Fitting a nanobody to a DUF4279 protein

The site on this DUF4279 domain-containing protein from Cystobacterineae poses a mixed chemical problem. Its strands and an adjoining loop display acidic, basic and oily side chains, so a binder must cover the oily ones while compensating any charge it takes out of water.

Target sequence: MTHFLNIDLELRGTTGVRELVQALEPSMLVLRVTDTEASLEHREQPQSVEEGLHWLVQVVENLPAEARRHWDACEARTMDVGIQADSQPLATLFPVSRDAMAALLRIGAELLFTVYAPITDRPTRFDGKGA

Starting binder, a 119-residue nanobody: QVQLQESGGGLVQAGGSLRLSCAASGISISGLVLAWYRQTPGKQRERIAIIFRHGSTNYVDSVKGRFTISRDDAKNTMYLQMNSLIPEDTAVYYCNLQYTRDFVLTEFWGRGTQVTVSS

Co-folded model of the target and the binder:
Amino acid sequence: MTHFLNIDLELRGTTGVRELVQALEPSMLVLRVTDTEASLEHREQPQSVEEGLHWLVQVVENLPAEARRHWDACEARTMDVGIQADSQPLATLFPVSRDAMAALLRIGAELLFTVYAPITDRPTRFDGKGA
Amino acid sequence: QVQLQESGGGLVQAGGSLRLSCAASGISISGLVLAWYRQTPGKQRERIAIIFRHGSTNYVDSVKGRFTISRDDAKNTMYLQMNSLIPEDTAVYYCNLQYTRDFVLTEFWGRGTQVTVSS
Repeated sequence: MTHFLNIDLELRGTTGVRELVQALEPSMLVLRVTDTEASLEHREQPQSVEEGLHWLVQVVENLPAEARRHWDACEARTMDVGIQADSQPLATLFPVSRDAMAALLRIGAELLFTVYAPITDRPTRFDGKGA
Repeated sequence: QVQLQESGGGLVQAGGSLRLSCAASGISISGLVLAWYRQTPGKQRERIAIIFRHGSTNYVDSVKGRFTISRDDAKNTMYLQMNSLIPEDTAVYYCNLQYTRDFVLTEFWGRGTQVTVSS
């Protein structure tokens, strides 16, 4: 079934990325970090896109002032929502409320949806041969 | 420069097993989405297994329960364990790595390794 996977926090900056990641690490799983880039997820699995967005904004808004300056200095700050598509159901809704949108704006974050194609066998494209 | 190099392919009898490896250089696979594809002559390349950033996996039905995708980020290598092979598994197998930066998705491909399953 089509379903929400998680939200990956994607960061890019020229300075302070590693310091920012250190400040985030108590609340976040660090998937990748370099001097200029980072990818993280919340340590807890959110049950919805809306909930995950609010949790991530809260983590950022609770940063100490120095770490918040590093966040604000990033060139890119993206909430990457991962979705696994499937043939069922006909439609799946992932609501993002006005409050979640306002929260993203408060921290200068952008929203990205990454939708992975269904992983199913191709119908009747095999030769149908025996042996 | 980013390079992906498959190994472990070859000829095997039906019911046998193979383990494919994909070694990456020029990029760390840590935190990236990785996949295995296969292609038979005259057909489109199909994705058969995917491993997501945090380690969850998905498979096409035809290989589910027989094939296992895995990753070893310390060795910068991903694997495909292929058990209970059948002649229909005969194909060129490709590893794939996906990297997203600034709303741009870039894919890297291995050159492929042949797997041939004899009856």

Numbering runs sequentially along each chain and follows no antibody scheme. However plausible they seem, all structures and binding effects here are computed, not measured. Each variant is made from the best design so far, called the parent, and compared with it.

Q: Binder Leu32 grazes target Arg32, while Phe103, in CDR3, rests on target Glu110 and Leu112. Do threonine in place of Leu32 and isoleucine in place of Phe103 improve predicted binding?

A: No, it is far worse, and both swaps are dropped. No reliable bound structure emerges, so contacts cannot explain the loss, and neither swap can be blamed alone.

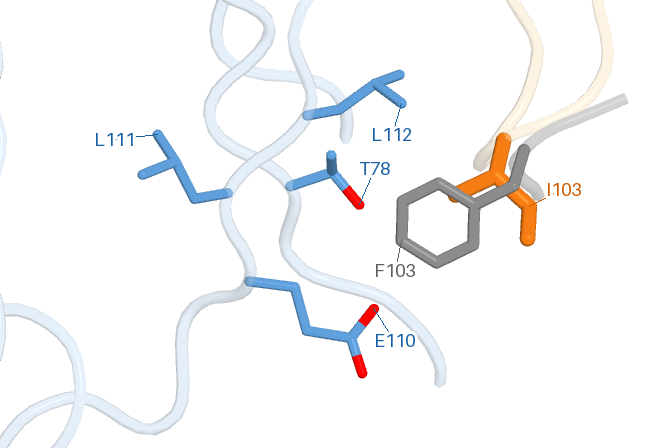
Isoleucine in place of binder Phe103, with the old side chain gray, the new one orange, and target Thr78, Glu110 and Leu112 blue. In every panel, a dashed line is a polar contact in that particular model; the discussion ignores those that don't recur across predictions.

Q: Binder Arg53, in CDR2, forms salt bridges with target Asp8 and Glu10. With serine in its place, plus threonine in place of the lightly touching Leu32, is the binder expected to hold on more firmly?

A: No, far less firmly, and the parent stays. The modelled complex is too uncertain to read. Removing a positive charge beside acids is a plausible cost, but the threonine may also contribute.

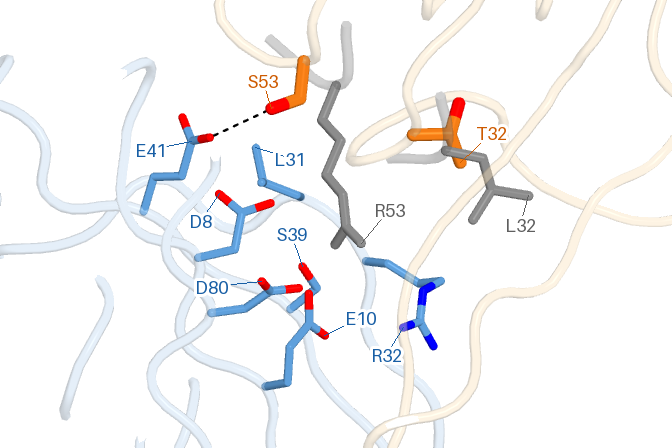
Serine in place of binder Arg53 and threonine in place of Leu32, with target Asp8, Glu10 and Arg32.

Q: Binder Phe52, in CDR2, lies against target Leu5 and Tyr116. What does tyrosine in its place do to predicted affinity?

A: It raises it, and this variant becomes the parent. Tyr52 keeps both contacts and adds a hydrogen bond to target Gln84, while binder Leu32 settles against target Arg32. The hydroxyl probably helps by reaching a polar partner without sacrificing the ring's packing.

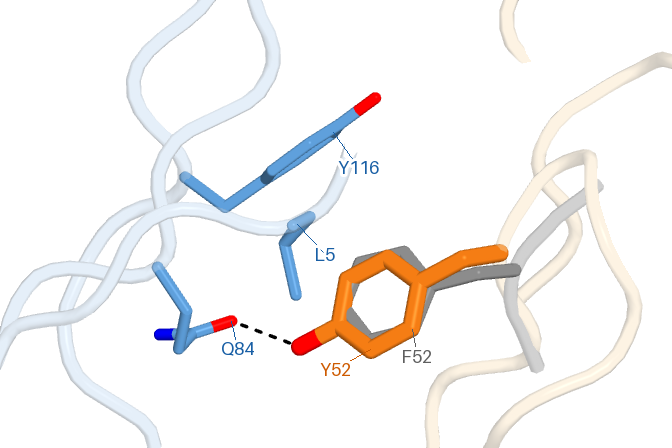
Tyrosine in place of binder Phe52, with target Leu5, Gln84 and Tyr116.

Q: Binder Val33, in CDR1, also touches target Tyr116. Does isoleucine in place of Val33 make for better predicted binding?

A: No, it is worse, so valine stays. Isoleucine meets the same tyrosine, and the contacts show no cause. Its extra carbon may simply fit the space less well.

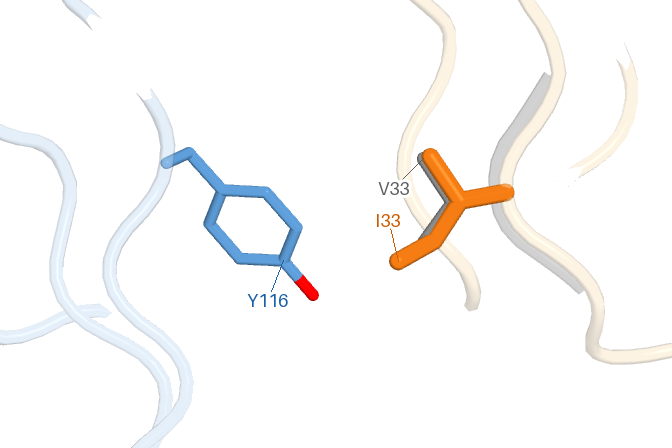
Isoleucine in place of binder Val33, with target Tyr116.

Q: Binder Phe103 covers target Glu110 and Leu112. With lysine in its place, is the modelled hold firmer?

A: No, it is far weaker, and phenylalanine is retained. The binder finds no dependable placement. Although lysine could in principle pair with the glutamate, this patch seems to suit a broad, nonpolar ring.

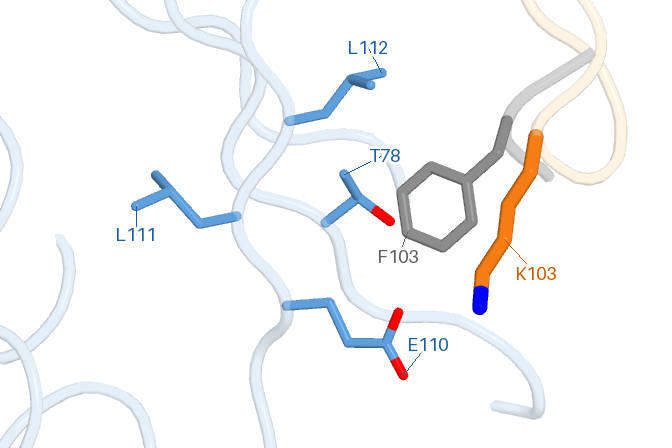
Lysine in place of binder Phe103, laid onto the parent's pose, with target Thr78, Glu110 and Leu112.

Q: In the current parent, binder Arg53 leans on target Asp8 and forms salt bridges with target Asp8, Glu10 and Asp80. What does lysine in place of Arg53 do to computed affinity?

A: It raises it, and Lys53 is carried forward with Tyr52. Lysine keeps the same contacts, and neighboring binder His54 gains a hydrogen bond to target Glu41. The smaller charged tip may satisfy the acids while letting the loop sit more comfortably.

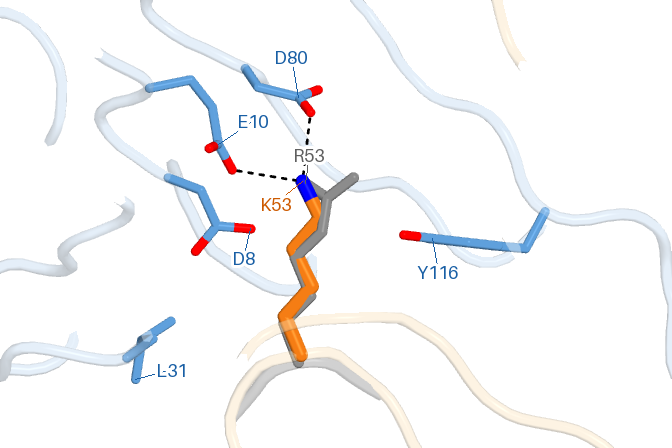
Lysine in place of binder Arg53, with target Asp8, Glu10 and Asp80.

Q: Binder Tyr59, in CDR2, only brushes target Ile119. Does serine in place of Tyr59 improve modelled binding?

A: No, it stays about the same, and the parent is unchanged. Serine's contact is just as faint, which suggests that the ring contributes little to the interface.

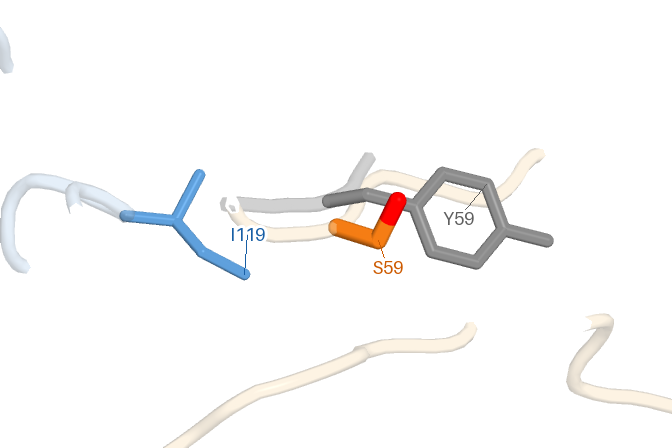
Serine in place of binder Tyr59, with target Ile119.

Q: Binder Ser30, in CDR1, hydrogen-bonds to the backbone of target Leu31 and uses its own backbone to bond with target Arg32. With tyrosine in place of Ser30, is the binder predicted to hold on more firmly?

A: No, far less firmly, and the swap is discarded. Tyrosine lies against both target residues but makes neither bond. Binder Ser28 and Gly31 also lose their backbone hydrogen bonds to that stretch. The ring is probably too bulky for a spot where the chains approach so closely.

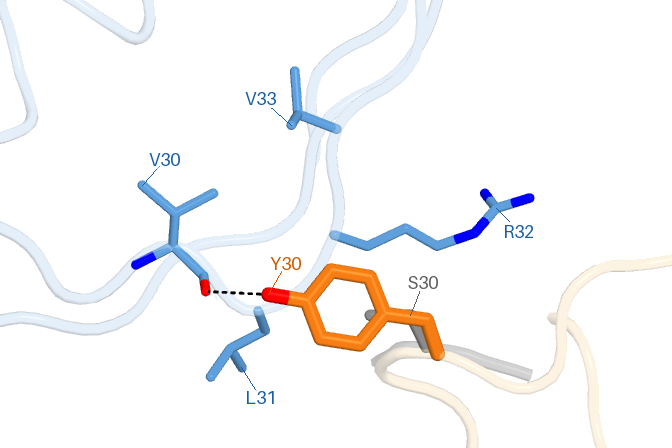
Tyrosine in place of binder Ser30, with target Leu31 and Arg32.

Q: Binder Tyr52 contacts target Leu5 and Tyr116 and hydrogen-bonds to target Gln84. What does arginine in its place do to predicted affinity?

A: It lowers it sharply, so tyrosine remains. Arginine keeps all these contacts, and binder Ile50 even gains one with target Tyr116, so the contacts do not explain the drop. One possibility is the cost of partly burying a charge on a surface better matched by an aromatic ring.

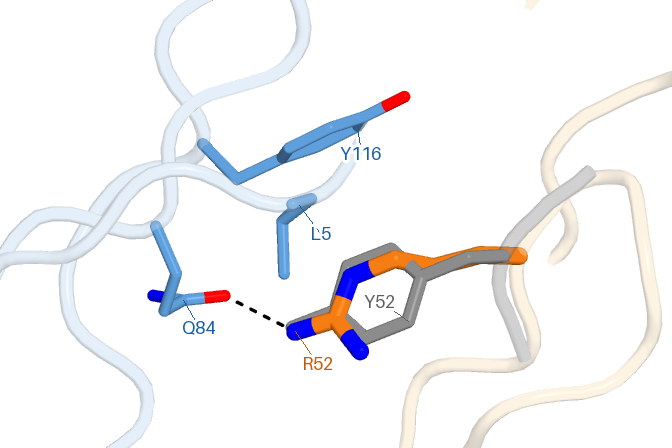
Arginine in place of binder Tyr52, with target Leu5, Gln84 and Tyr116.

Q: Binder Lys53 pairs with target Asp8, Glu10 and Asp80. Does asparagine in place of Lys53 give better computed binding?

A: No, it is far worse, and lysine stays. Asparagine hydrogen-bonds to target Asp8 and touches target Leu31, and binder Arg101 comes to rest on target Glu37, but the lysine's salt bridges are gone. A short, neutral amide apparently cannot replace a positive charge among clustered acids.

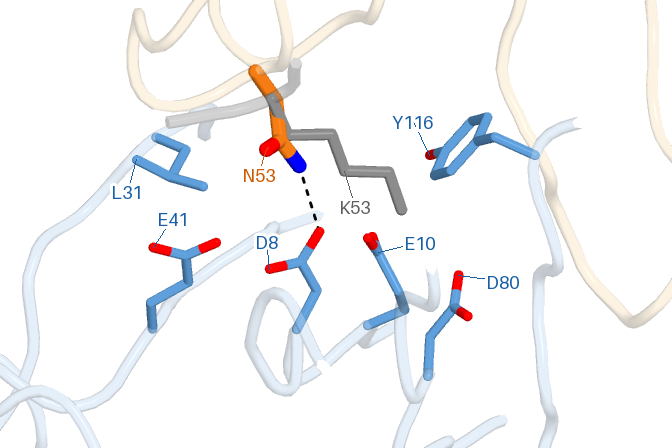
Asparagine in place of binder Lys53, with target Asp8, Glu10, Leu31 and Asp80.

Q: Binder Tyr52 engages target Leu5, Gln84 and Tyr116, while Asn58, also in CDR2, rests on target Ile119. With valine in place of Tyr52 and phenylalanine in place of Asn58, is a firmer hold expected?

A: No, a far weaker one, and neither swap is kept. Valine retains only the contact with target Tyr116, while phenylalanine touches target Gln84 and Ile119. Losing tyrosine's reach and hydrogen bond probably hurts, though this variant cannot separate the two effects.

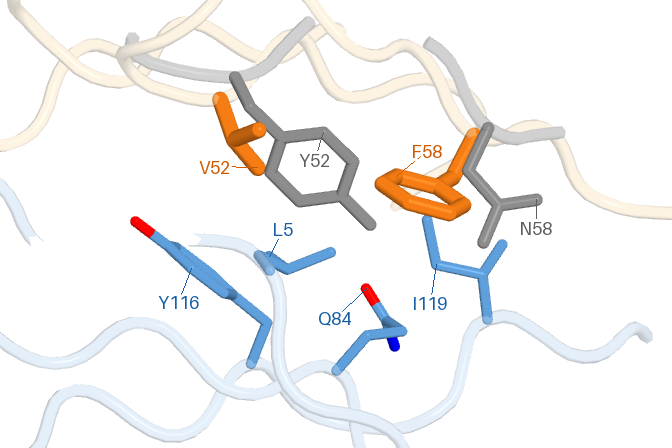
Valine in place of binder Tyr52 and phenylalanine in place of Asn58, with target Leu5, Gln84, Tyr116 and Ile119.

Q: Binder Ser30 bonds with target Leu31 and Arg32, and binder Val33 meets target Tyr116. What do glutamate in place of Ser30 and tryptophan in place of Val33 do to modelled affinity?

A: They lower it greatly, and the parent stands. There is no trustworthy complex to inspect. Both swaps enlarge CDR1 side chains close to the target, so crowding by either is a reasonable guess.

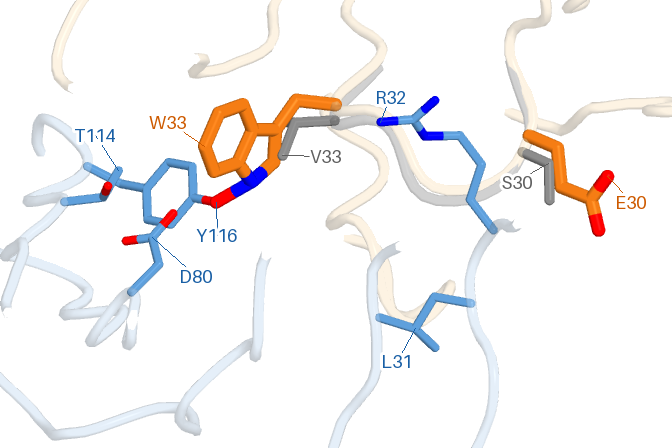
Glutamate in place of binder Ser30 and tryptophan in place of Val33, with target Leu31, Arg32 and Tyr116.

Q: Beside binder Ser30 and its hydrogen bonds, binder Leu32 lies against target Arg32. Do alanine in place of Ser30 and arginine in place of Leu32 improve predicted binding?

A: Yes, it goes up, and both swaps join the parent. Ala30 nestles against target Arg32 and keeps the backbone bond to it, but has no hydroxyl for target Leu31. The binder's new Arg32 lies along the target's Arg32, despite their like charges, and forms a salt bridge with target Glu37. Binder Ile50 gains contact with target Tyr116, while binder Ser28, Gly31 and His54 lose hydrogen bonds. The salt bridge and packing may outweigh those losses, but neither swap is tested alone here.

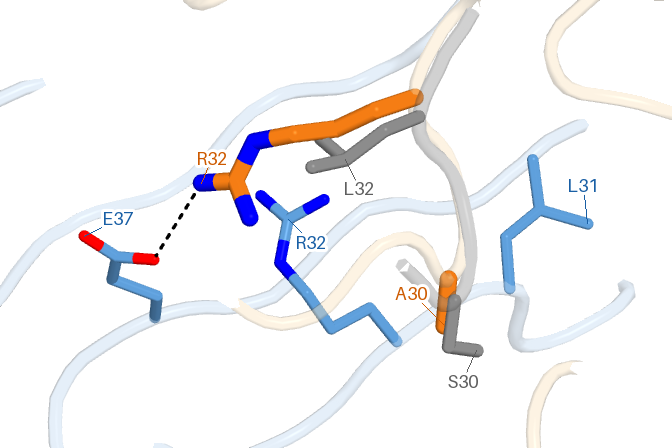
Alanine in place of binder Ser30 and arginine in place of Leu32, with target Leu31, Arg32 and Glu37.

Q: Binder Tyr52 still engages target Leu5, Gln84 and Tyr116, and Lys53 now touches target Asp8 while pairing with target Glu10 and Asp80. With threonine in place of Tyr52 and valine in place of Lys53, is the computed hold firmer?

A: No, it is far weaker, and both swaps are set aside. No convincing bound arrangement appears. Short, branched side chains supply neither the ring nor the charge, and either loss could matter.

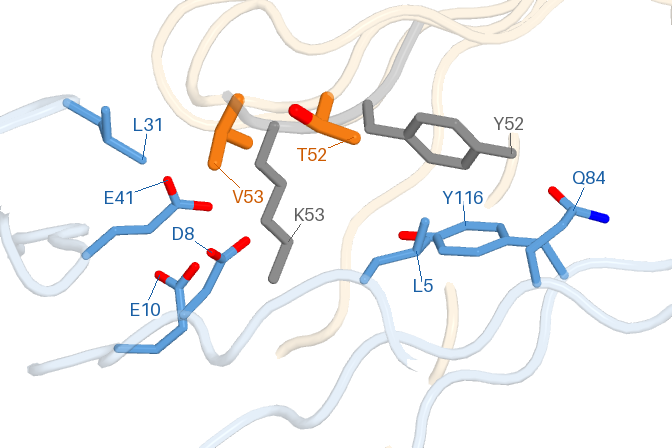
Threonine in place of binder Tyr52 and valine in place of Lys53, with target Leu5, Asp8, Glu10, Gln84 and Tyr116.

Q: Binder Asn58 sits against target Ile119. What does phenylalanine in its place, this time alone, do to predicted affinity?

A: It lowers it, so asparagine stays. The ring touches target Gln84 and Ile119, and binder Arg47, His54 and Arg101 gain interactions with target Ile119, Glu41 and Glu37, respectively. These gains leave the decline unexplained, a reminder that more contacts need not mean a better fit.

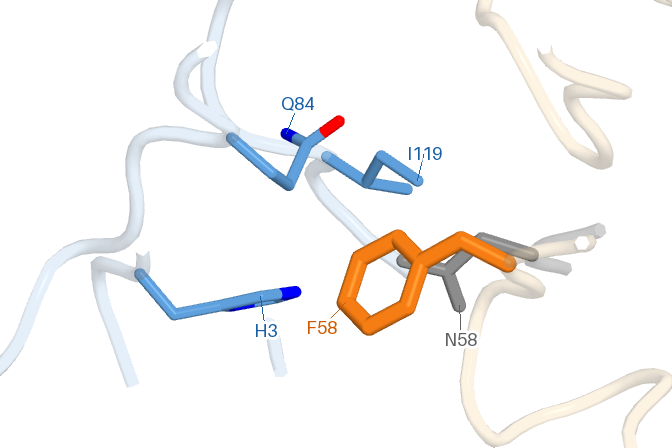
Phenylalanine in place of binder Asn58, with target His3, Gln84 and Ile119.

Q: Binder Arg32 runs alongside target Arg32 and pairs with target Glu37. Does valine in place of the binder's Arg32 improve computed binding?

A: No, it is far worse, and arginine is kept. Valine hardly reaches target Arg32 and cannot form the salt bridge. Binder Arg101 trades its packing against target Arg12 for a bridge to target Glu37, and binder Phe103 picks up target Thr78. Arginine's length and charge at position 32 seem worth more than relief from the nearby like charge.

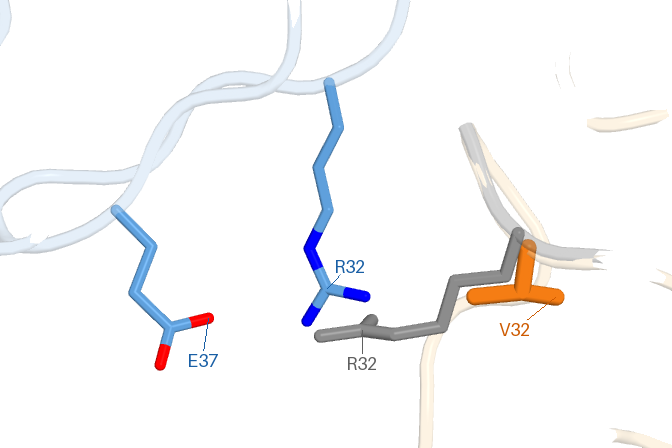
Valine in place of binder Arg32, with target Arg32 and Glu37.

Q: Binder Ser28, in CDR1, now only skims target Arg32. With tyrosine in place of Ser28, is the binder expected to hold on more firmly?

A: No, about as firmly as before, and the parent keeps serine. Tyrosine reaches target Thr34. This position probably lies at the rim, where a ring finds room but adds little.

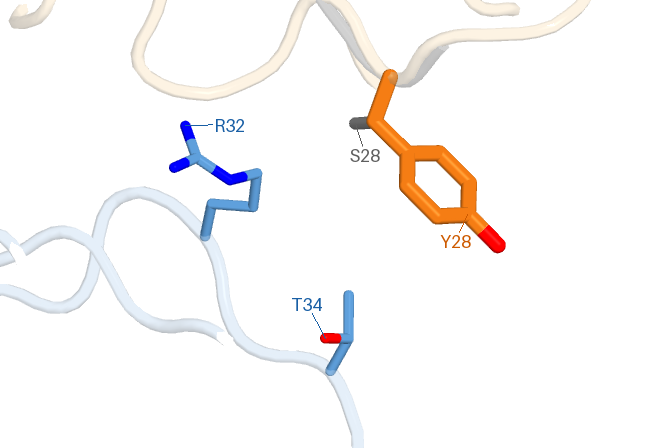
Tyrosine in place of binder Ser28, with target Arg32 and Thr34.

Q: Binder Arg32 pairs with target Glu37, and binder Lys53 with target Glu10 and Asp80. What do leucine in place of that Arg32 and arginine in place of Lys53, both starting residues, do to modelled affinity?

A: They lower it, and neither is adopted. Leucine touches target Arg32 but offers no salt bridge, while Arg53 pairs with target Asp8, Glu10 and Asp80. Binder Ser28, Gly31 and Tyr99 regain hydrogen bonds, whereas binder Ala30 loses its packing and Arg47 its bond to the backbone of target Pro118. The decline fits the earlier results at both positions, though each swap's share is unknown.

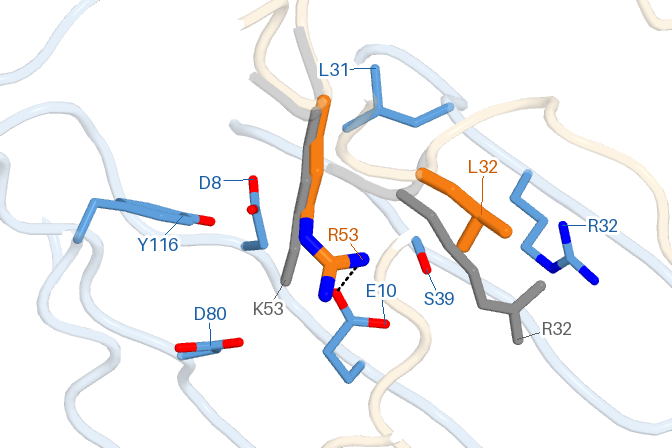
Leucine in place of binder Arg32 and arginine in place of Lys53, with target Asp8, Glu10, Arg32 and Asp80.

The best design overall carries alanine in place of Ser30, arginine in place of Leu32, tyrosine in place of Phe52 and lysine in place of Arg53. It is predicted to bind far better than the starting nanobody, and its interface is modelled with confidence.

Final sequence: QVQLQESGGGLVQAGGSLRLSCAASGISIAGRVLAWYRQTPGKQRERIAIIYKHGSTNYVDSVKGRFTISRDDAKNTMYLQMNSLIPEDTAVYYCNLQYTRDFVLTEFWGRGTQVTVSS

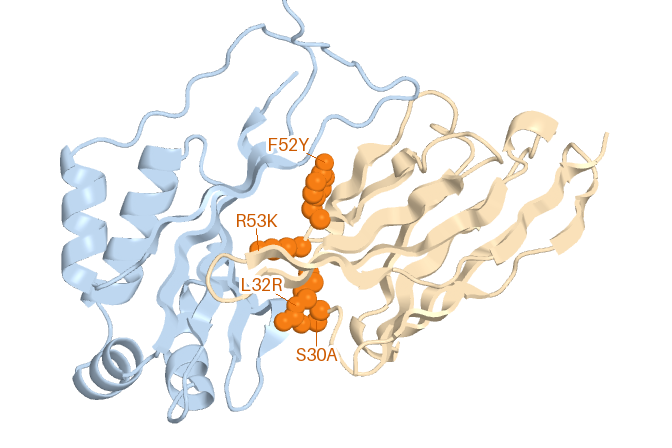
The whole final complex, with the target pale blue, the binder pale orange and the side chains that differ from the start as orange spheres.

For this target, the predictions favor a CDR2 that sets a ring beside a positive charge. Tyrosine at binder position 52 covers target Leu5 and Tyr116 while bonding to target Gln84. At position 53, lysine suits the target's cluster of Asp8, Glu10 and Asp80 better than arginine. In CDR1, they favor a small residue at 30 together with an arginine at 32 that reaches target Glu37, and a compact valine at 33.

In CDR3, the favored design keeps Phe103 over target Glu110 and Leu112, and Asp102 paired with target Arg12. Binder Asn58 and the framework residues Arg47, Val60 and Ser62 hold the target loop from Ala117 to Asp121. Asp102 and these framework positions are never varied, so their preferences remain open. The swaps tried at binder positions 28 and 59 make little difference.

The predictions argue against added bulk at binder positions 30, 33 and 58, a short side chain at 32, a neutral one at 53, and trading the ring at 52 or 103 for a positive charge.